# Mutating a minibinder against a louse thioredoxin-like protein

The target was a thioredoxin-like fold domain-containing protein from Phthiraptera.

Target sequence: MDFLRGKTIVQKVTEPVPADIALKKKNLVLYYFTSGDCDACRAFDVKLREVYCEATFRRFELAVIVVSCDDSKENFLTNIRTHYSDWYVIQFDDELGKLLTYNYGVTHVPTLIVVRRNGAVVTREGKQEVDAIGINVLVTWSE

Starting binder sequence: SQIMAEYERERERLKRAHKKTFAFARDKGKAEGTSKKDLQKELNKIKAVMKQRLKALIRDWMEIAKNAPKDYDILAGYLKEANQ

Structure prediction before any mutation:
Amino acid sequence: MDFLRGKTIVQKVTEPVPADIALKKKNLVLYYFTSGDCDACRAFDVKLREVYCEATFRRFELAVIVVSCDDSKENFLTNIRTHYSDWYVIQFDDELGKLLTYNYGVTHVPTLIVVRRNGAVVTREGKQEVDAIGINVLVTWSE
Amino acid sequence: SQIMAEYERERERLKRAHKKTFAFARDKGKAEGTSKKDLQKELNKIKAVMKQRLKALIRDWMEIAKNAPKDYDILAGYLKEANQ
């Protein structure tokens, strides 16, 4: 949680929440880089949602934090409201989103960066792993 | 060395993750009546994912060891083996 310490993120589309509170009991944090105008992202949303629902069913404590690459506030809000209303989101135009993008070297969407609570990177290839092995990632990522 | 000790700890964590994931997928596939051929394909995908994660781990620790030539050379040897 090194980059999020003392920061505010968003829940329920527009509701600010301290990141420290949101992530308190989470063992894994999934930074999901996405865009509203992205067919590949729509396809991956389905797969990631399956993983998230399975984690919820197993009571596996993970959080998804959406980092939007949308180019306007209107497109951002439409994307989040439509697809990600129940996940955490980095606020539009927040420097934190740029910091995360730079730090993890994200060059395309969809990208899924999986980190432990302490900030250690589990994998930078989370999208490819979900594509390949589906819900088995929950066992793979938990060690 | 301290670098190699940390690497070995993470390497063992990855080994445990692979073992647990493989067993979970095998047991689930058998319980669900997955064909032997389809189950083997799934297990091969798990192996491929874990191989890529091992290579990534080694590369990350080589970057950490960039100013420790002895550790760097050991890790480079591990990467060569992992690529085989």

Every structure and outcome below reflects how a computer prediction saw the interface, and none was measured in a laboratory.

Round 1. A25R, in the binder's first helix, made a poorer predicted binder than the starting design. The alanine had only grazed target N136, and the much longer arginine did no more. Meanwhile binder E42 lost its hydrogen bond to N136, suggesting that the added bulk disturbed a neighbouring interaction. The starting sequence remained the working design.

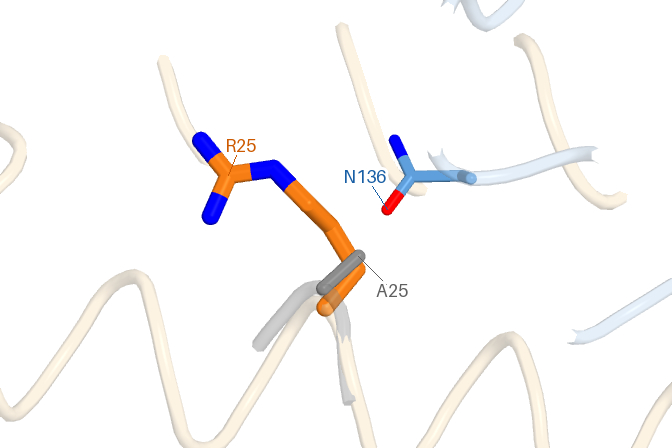
A25R beside target N136, with the old side chain in gray, the new one in orange and the target in blue. Each close-up shows one of several predicted models, with close polar atoms joined by dashes; the description keeps to bonds found in a majority of the models.

Round 2. With I46K, in the second helix, the design became a far poorer predicted binder. The isoleucine had rested against target I133, and the lysine variant could not be placed on the target with confidence. Putting a charge against a hydrocarbon side chain probably spoiled a hydrophobic contact, and I46 was retained.

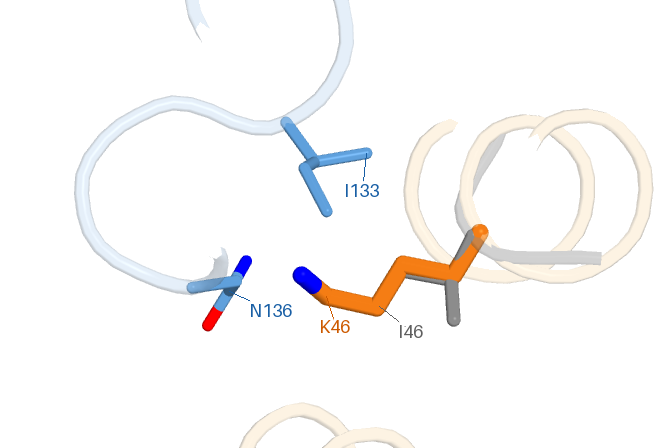
I46K near target I133 and N136, with the variant laid onto the earlier design's pose.

Round 3. K70E, in the third helix, left an essentially unchanged predicted binder. Neither lysine nor glutamate made a lasting contact with the target, which may explain why even a charge reversal was tolerated. The mutation was not carried forward.

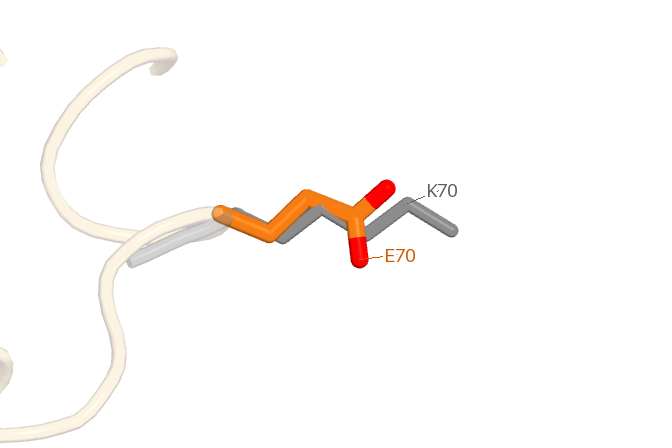
K70E, with no target residue close enough to be drawn.

Round 4. R16L + F24Y, both in the first helix, gave a poorer predicted binder. Binder R16 had lain against target E143 and formed a salt bridge with it, whereas the uncharged leucine hardly reached it. At position 24, tyrosine kept the phenylalanine's packing on target V139 but exchanged packing on target R58 for a hydrogen bond. The lost salt bridge was a plausible cause, although the two effects could not be separated. Both mutations were dropped.

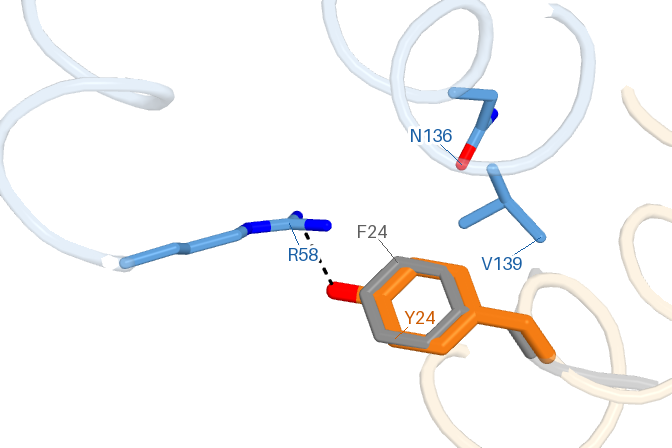
F24Y with target R58, N136 and V139.

Round 5. The Y78F variant was about as good a predicted binder as the working design. This third-helix position had no steady contact with the target, with or without the tyrosine hydroxyl, and the working design kept Y78.

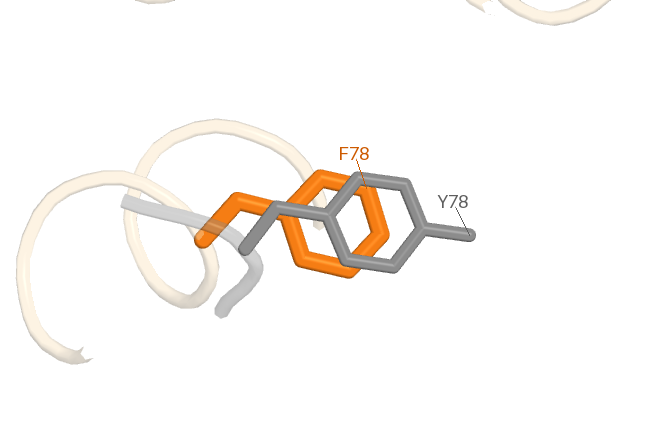
Y78F, with no target residue near enough to appear.

Round 6. A far poorer predicted binder came from K45R + V49I, in the second helix. Binder K45 had only brushed target A132 and I133, while arginine packed against A132 and hydrogen-bonded to its backbone. Binder V49 had touched target E129 and I133, and isoleucine kept E129 but traded I133 for A132. Binder A17 also came away from target T140. The larger pair may have shifted the binder's seating at a cost that the new contacts did not repay. Neither was kept.

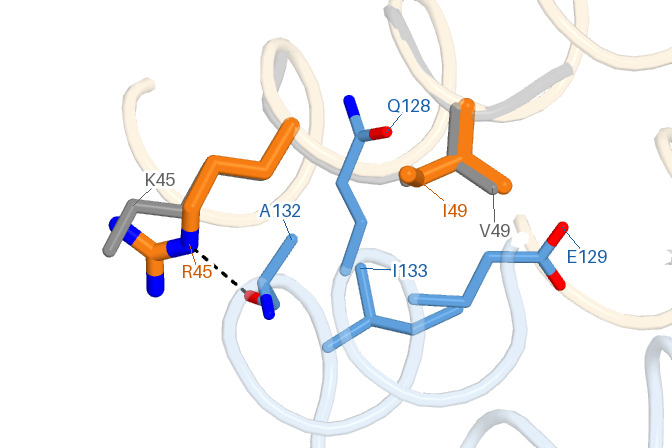
K45R + V49I with target Q128, E129, A132 and I133.

Round 7. K45E + R53K, also in the second helix, produced a far poorer predicted binder. Binder K45 had been at the edge of target A132 and I133, and binder R53 had packed against target E129. The variant had no reliable placement. Lysine preserves arginine's charge but lacks its flat, hydrogen-bonding guanidinium group, and glutamate brought a negative charge toward an acidic stretch of the target. Either could have been responsible, and the pair was rejected.

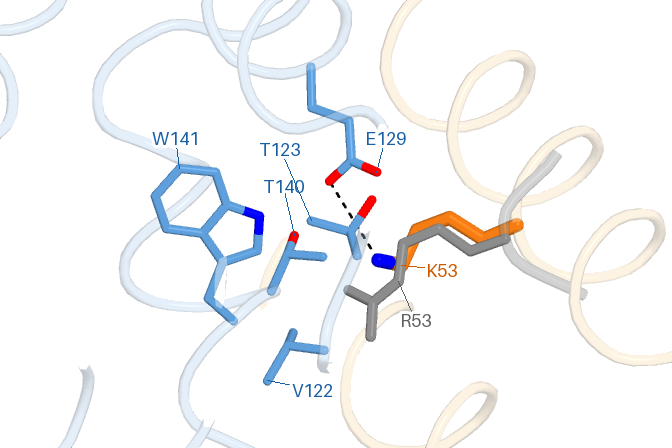
R53K with target V122, T123, E129, T140 and W141.

Round 8. The design carrying V49M + R53G was a far poorer predicted binder. Both original residues had leaned on target E129, with V49 also reaching I133, and no dependable complex emerged without them. Glycine removes the side chain and tends to destabilize helices, while methionine is longer and more flexible than valine. Their separate contributions were unknown, and the working design stood.

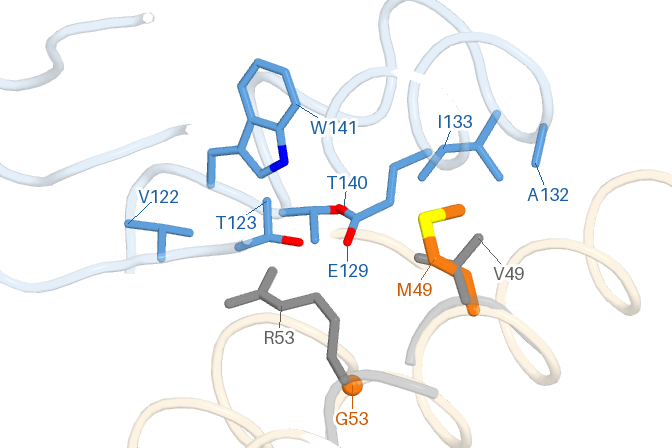
V49M + R53G laid onto the earlier pose, with target V122, T123, E129, A132, I133, T140 and W141.

Round 9. G29A + N44D, in the first and second helices respectively, yielded a better predicted binder. Neither position touched the target steadily before or after. Nearby, binder T21 gained packing against target N136 and lost a hydrogen bond to target T140. These contacts did not clearly explain the gain. Alanine favors a helix more than glycine does and may have steadied the fold, but neither mutation was tried alone. The double mutant became the working design.

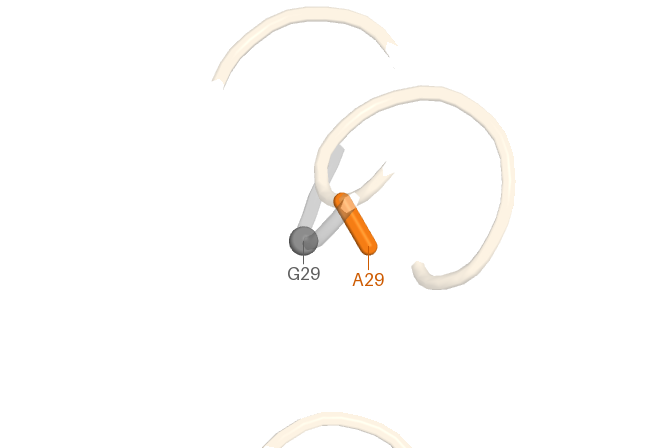
G29A, with no target residue within drawing range.

Round 10. R16Q made a poorer predicted binder than the new working design. Arginine had supplied both packing and a salt bridge to target E143, and the shorter, neutral glutamine held no steady contact. Together with the leucine variant of round 4, this suggested that position 16 needed reach and positive charge. R16 stayed.

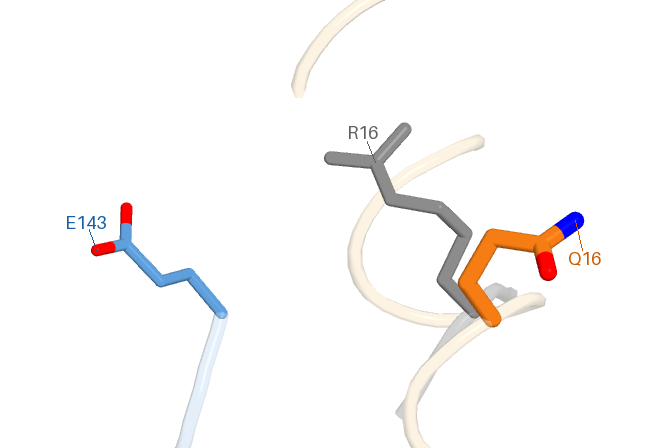
R16Q beside target E143.

Round 11. R53E turned the working design into a far poorer predicted binder. In that design, binder R53 packed on target E129 and hydrogen-bonded to the backbone of target V122 and T140. The glutamate variant had no trustworthy pose. A carboxylate cannot donate hydrogen bonds to backbone carbonyls and would be expected to repel E129. This single mutation showed that position 53 mattered in its own right, and it was discarded.

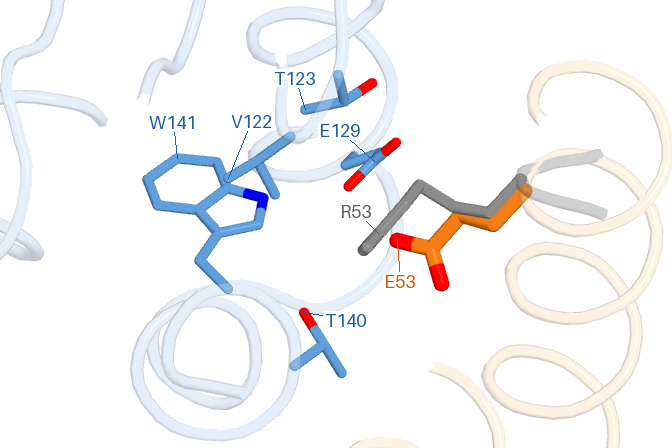
R53E laid onto the earlier pose, with target V122, T123, E129, T140 and W141.

Round 12. K20P, in the first helix, resulted in a far poorer predicted binder. The lysine had packed against target E143 and paired with its charge, and with proline the binder's position became uncertain. Proline both removes that charge and interrupts a helix's backbone hydrogen bonding, so either effect might have contributed. The lysine was kept.

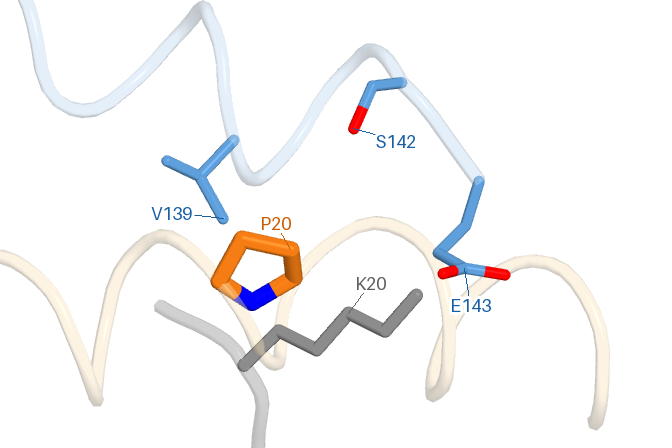
K20P laid onto the earlier pose, near target V139, S142 and E143.

Round 13. K20V was likewise a far poorer predicted binder. Valine packed against target V139, but the lysine's contacts with E143 were gone, and binder R16 stopped packing on E143 as well. Since valine disrupts a helix much less than proline does, the lost hold on E143 was the likeliest cause common to both variants. The working design was unchanged.

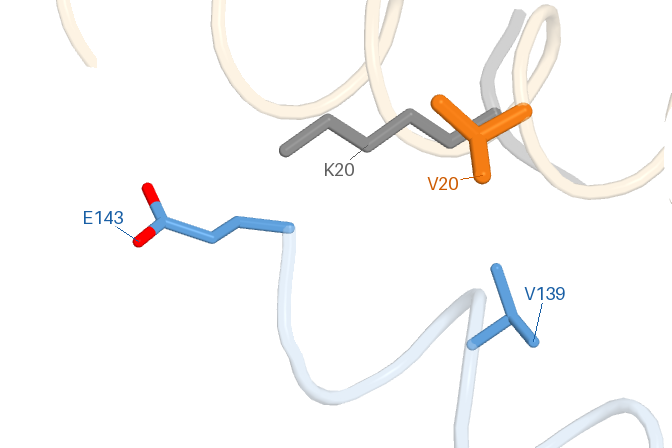
K20V with target V139 and E143.

Round 14. Combining V49Y + D60K, in the second helix, gave a far poorer predicted binder. Tyrosine kept the valine's packing on target E129 and I133 and added a hydrogen bond to E129. Binder D60 had formed a salt bridge with target R124, whereas the like-charged lysine found no steady partner.

The first helix changed its contacts too. Binder F24 and K28 gained packing on target I135, and K28 formed a salt bridge with target E54. However, binder E10 lost its salt bridge to target R116, and binder R13 and R16 no longer packed on E143. The binder appeared to have gained at one end of the site while loosening at the other. Neither mutation could be blamed alone, and both were set aside.

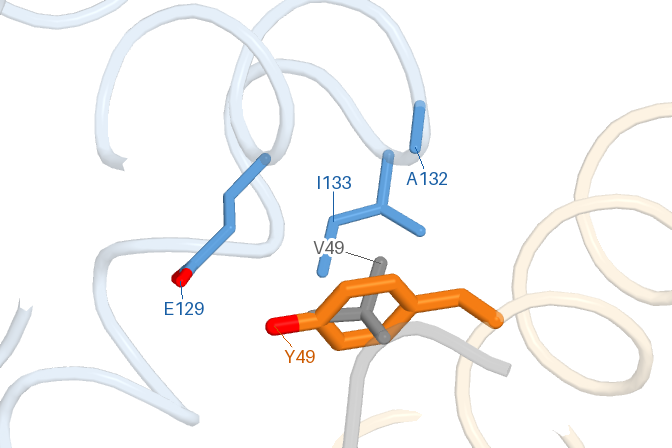
V49Y with target E129, A132 and I133.

Round 15. R13Q, in the first helix, left a far poorer predicted binder. Binder R13 had packed against target R116 and E143, despite sharing R116's positive charge, while glutamine only skimmed E143. Binder T21 regained its hydrogen bond to T140, but the E10 salt bridge to R116 disappeared, along with the packing of R16 on E143 and of A17 on T140. The long arginine seemed to brace this region, which outweighed any repulsion, and it was retained.

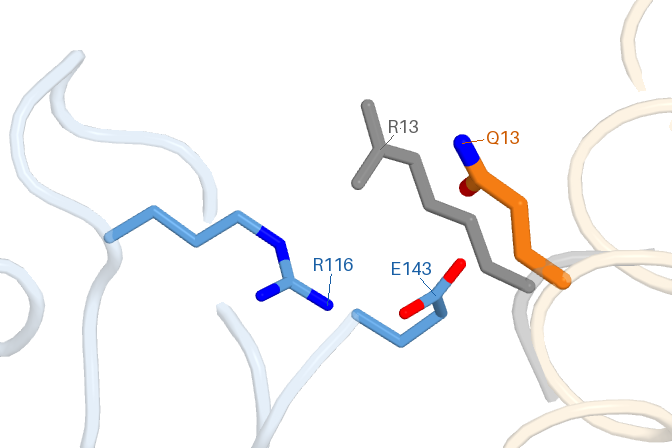
R13Q with target R116 and E143.

Round 16. With R13N + K45F, the design was a far poorer predicted binder. The mutations replaced the arginine that lay against target R116 and E143 and the lysine that grazed target A132 and I133, and no convincing pose remained. Asparagine is even shorter than glutamine, so the result agreed with round 15, though the bulky phenylalanine could also have contributed. Neither mutation was adopted.

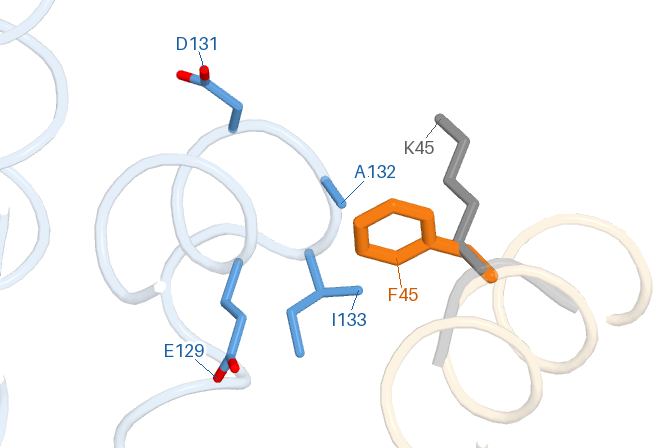
K45F laid onto the earlier pose, with target E129, D131, A132 and I133.

Round 17. R16Y + R53L produced a far poorer predicted binder. Binder R16 had paired with target E143, and binder R53 had reached E129 and the backbone of V122 and T140. The variant could not be docked with confidence. Neither replacement carries a positive charge, and leucine's side chain cannot form hydrogen bonds. Each position had already proved sensitive on its own, so both losses may have counted. Both arginines stayed.

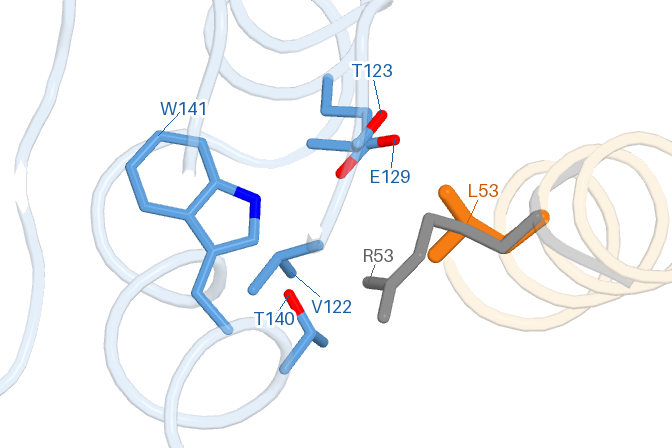
R53L laid onto the earlier pose, with target V122, T123, E129, T140 and W141.

Round 18. K28R, in the first helix, made a better predicted binder. Lysine had made only glancing contact with target I135, whereas arginine packed against it and hydrogen-bonded to target N136. Binder F24 also gained packing on I135, and binder I46 on N136. With the charge unchanged, the benefit probably came from the guanidinium group's reach, broad surface and hydrogen bonding. This variant became the working design.

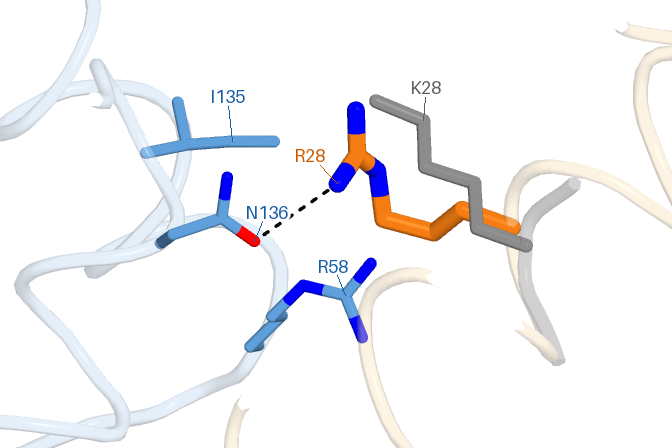
K28R with target R58, I135 and N136.

Round 19. The R53F variant was a far poorer predicted binder. In the working design, binder R53 now formed a salt bridge with target E129 as well as packing on it and hydrogen-bonding to the V122 backbone. Phenylalanine gave no credible pose. Its ring offered bulk without charge or hydrogen bonds, so size alone seemed insufficient here, and R53 was kept.

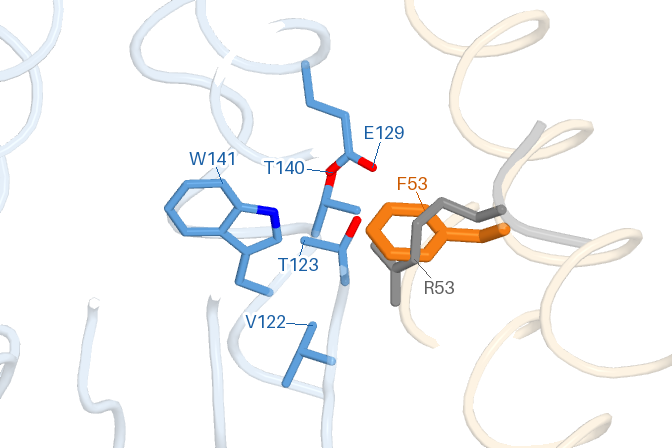
R53F with target V122, T123, E129, T140 and W141.

The best design overall carried K28R + G29A + N44D. It was a far better predicted binder than the starting design, and its interface was modelled with confidence.

Final binder sequence: SQIMAEYERERERLKRAHKKTFAFARDRAKAEGTSKKDLQKELDKIKAVMKQRLKALIRDWMEIAKNAPKDYDILAGYLKEANQ

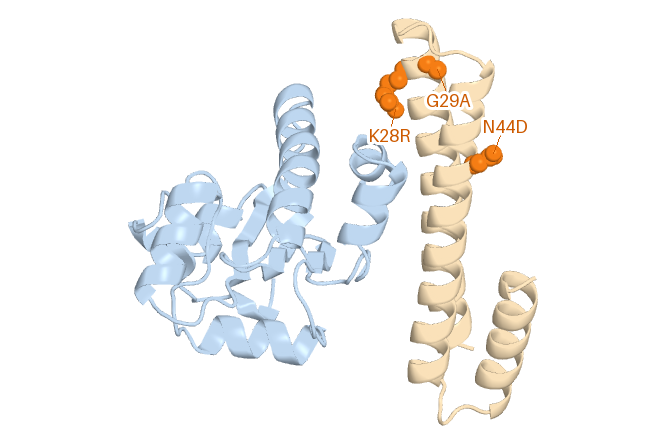
The final complex, with the target in pale blue, the binder in pale orange and the side chains that differ from the start as orange spheres.

Taken together, the predictions favored long, positively charged side chains around a hydrophobic patch. On the binder's first helix, R13, R16 and K20 gathered around target E143, and each was costly to replace singly with a neutral residue. Arginine was preferred to lysine at position 28, against target I135 and N136. On the second helix, every variant lacking R53 fared much worse, pointing to a need for arginine beside target E129 and the V122 backbone.

The favored packing placed binder I46 and V49 on target I133, F24 on I135 and V139, and A17, T21 and M50 on T140. Binder E10 and D60 paired with target R116 and R124, and E42 hydrogen-bonded to N136, although none of these three was tested alone. Away from the target, A29 and D44 helped as a pair, while the changes at positions 70 and 78 made little difference.

The predictions argued against a charge at position 46, arginine at 25, proline or valine at 20, and giving up the basic residues that met E143 and E129. Larger residues at 45 and 49 also appeared unpromising, but were only tested alongside other mutations. New contacts tended to help when the established ones largely survived, so the predictions favored additions at the edge of the site that left its charged anchors in place.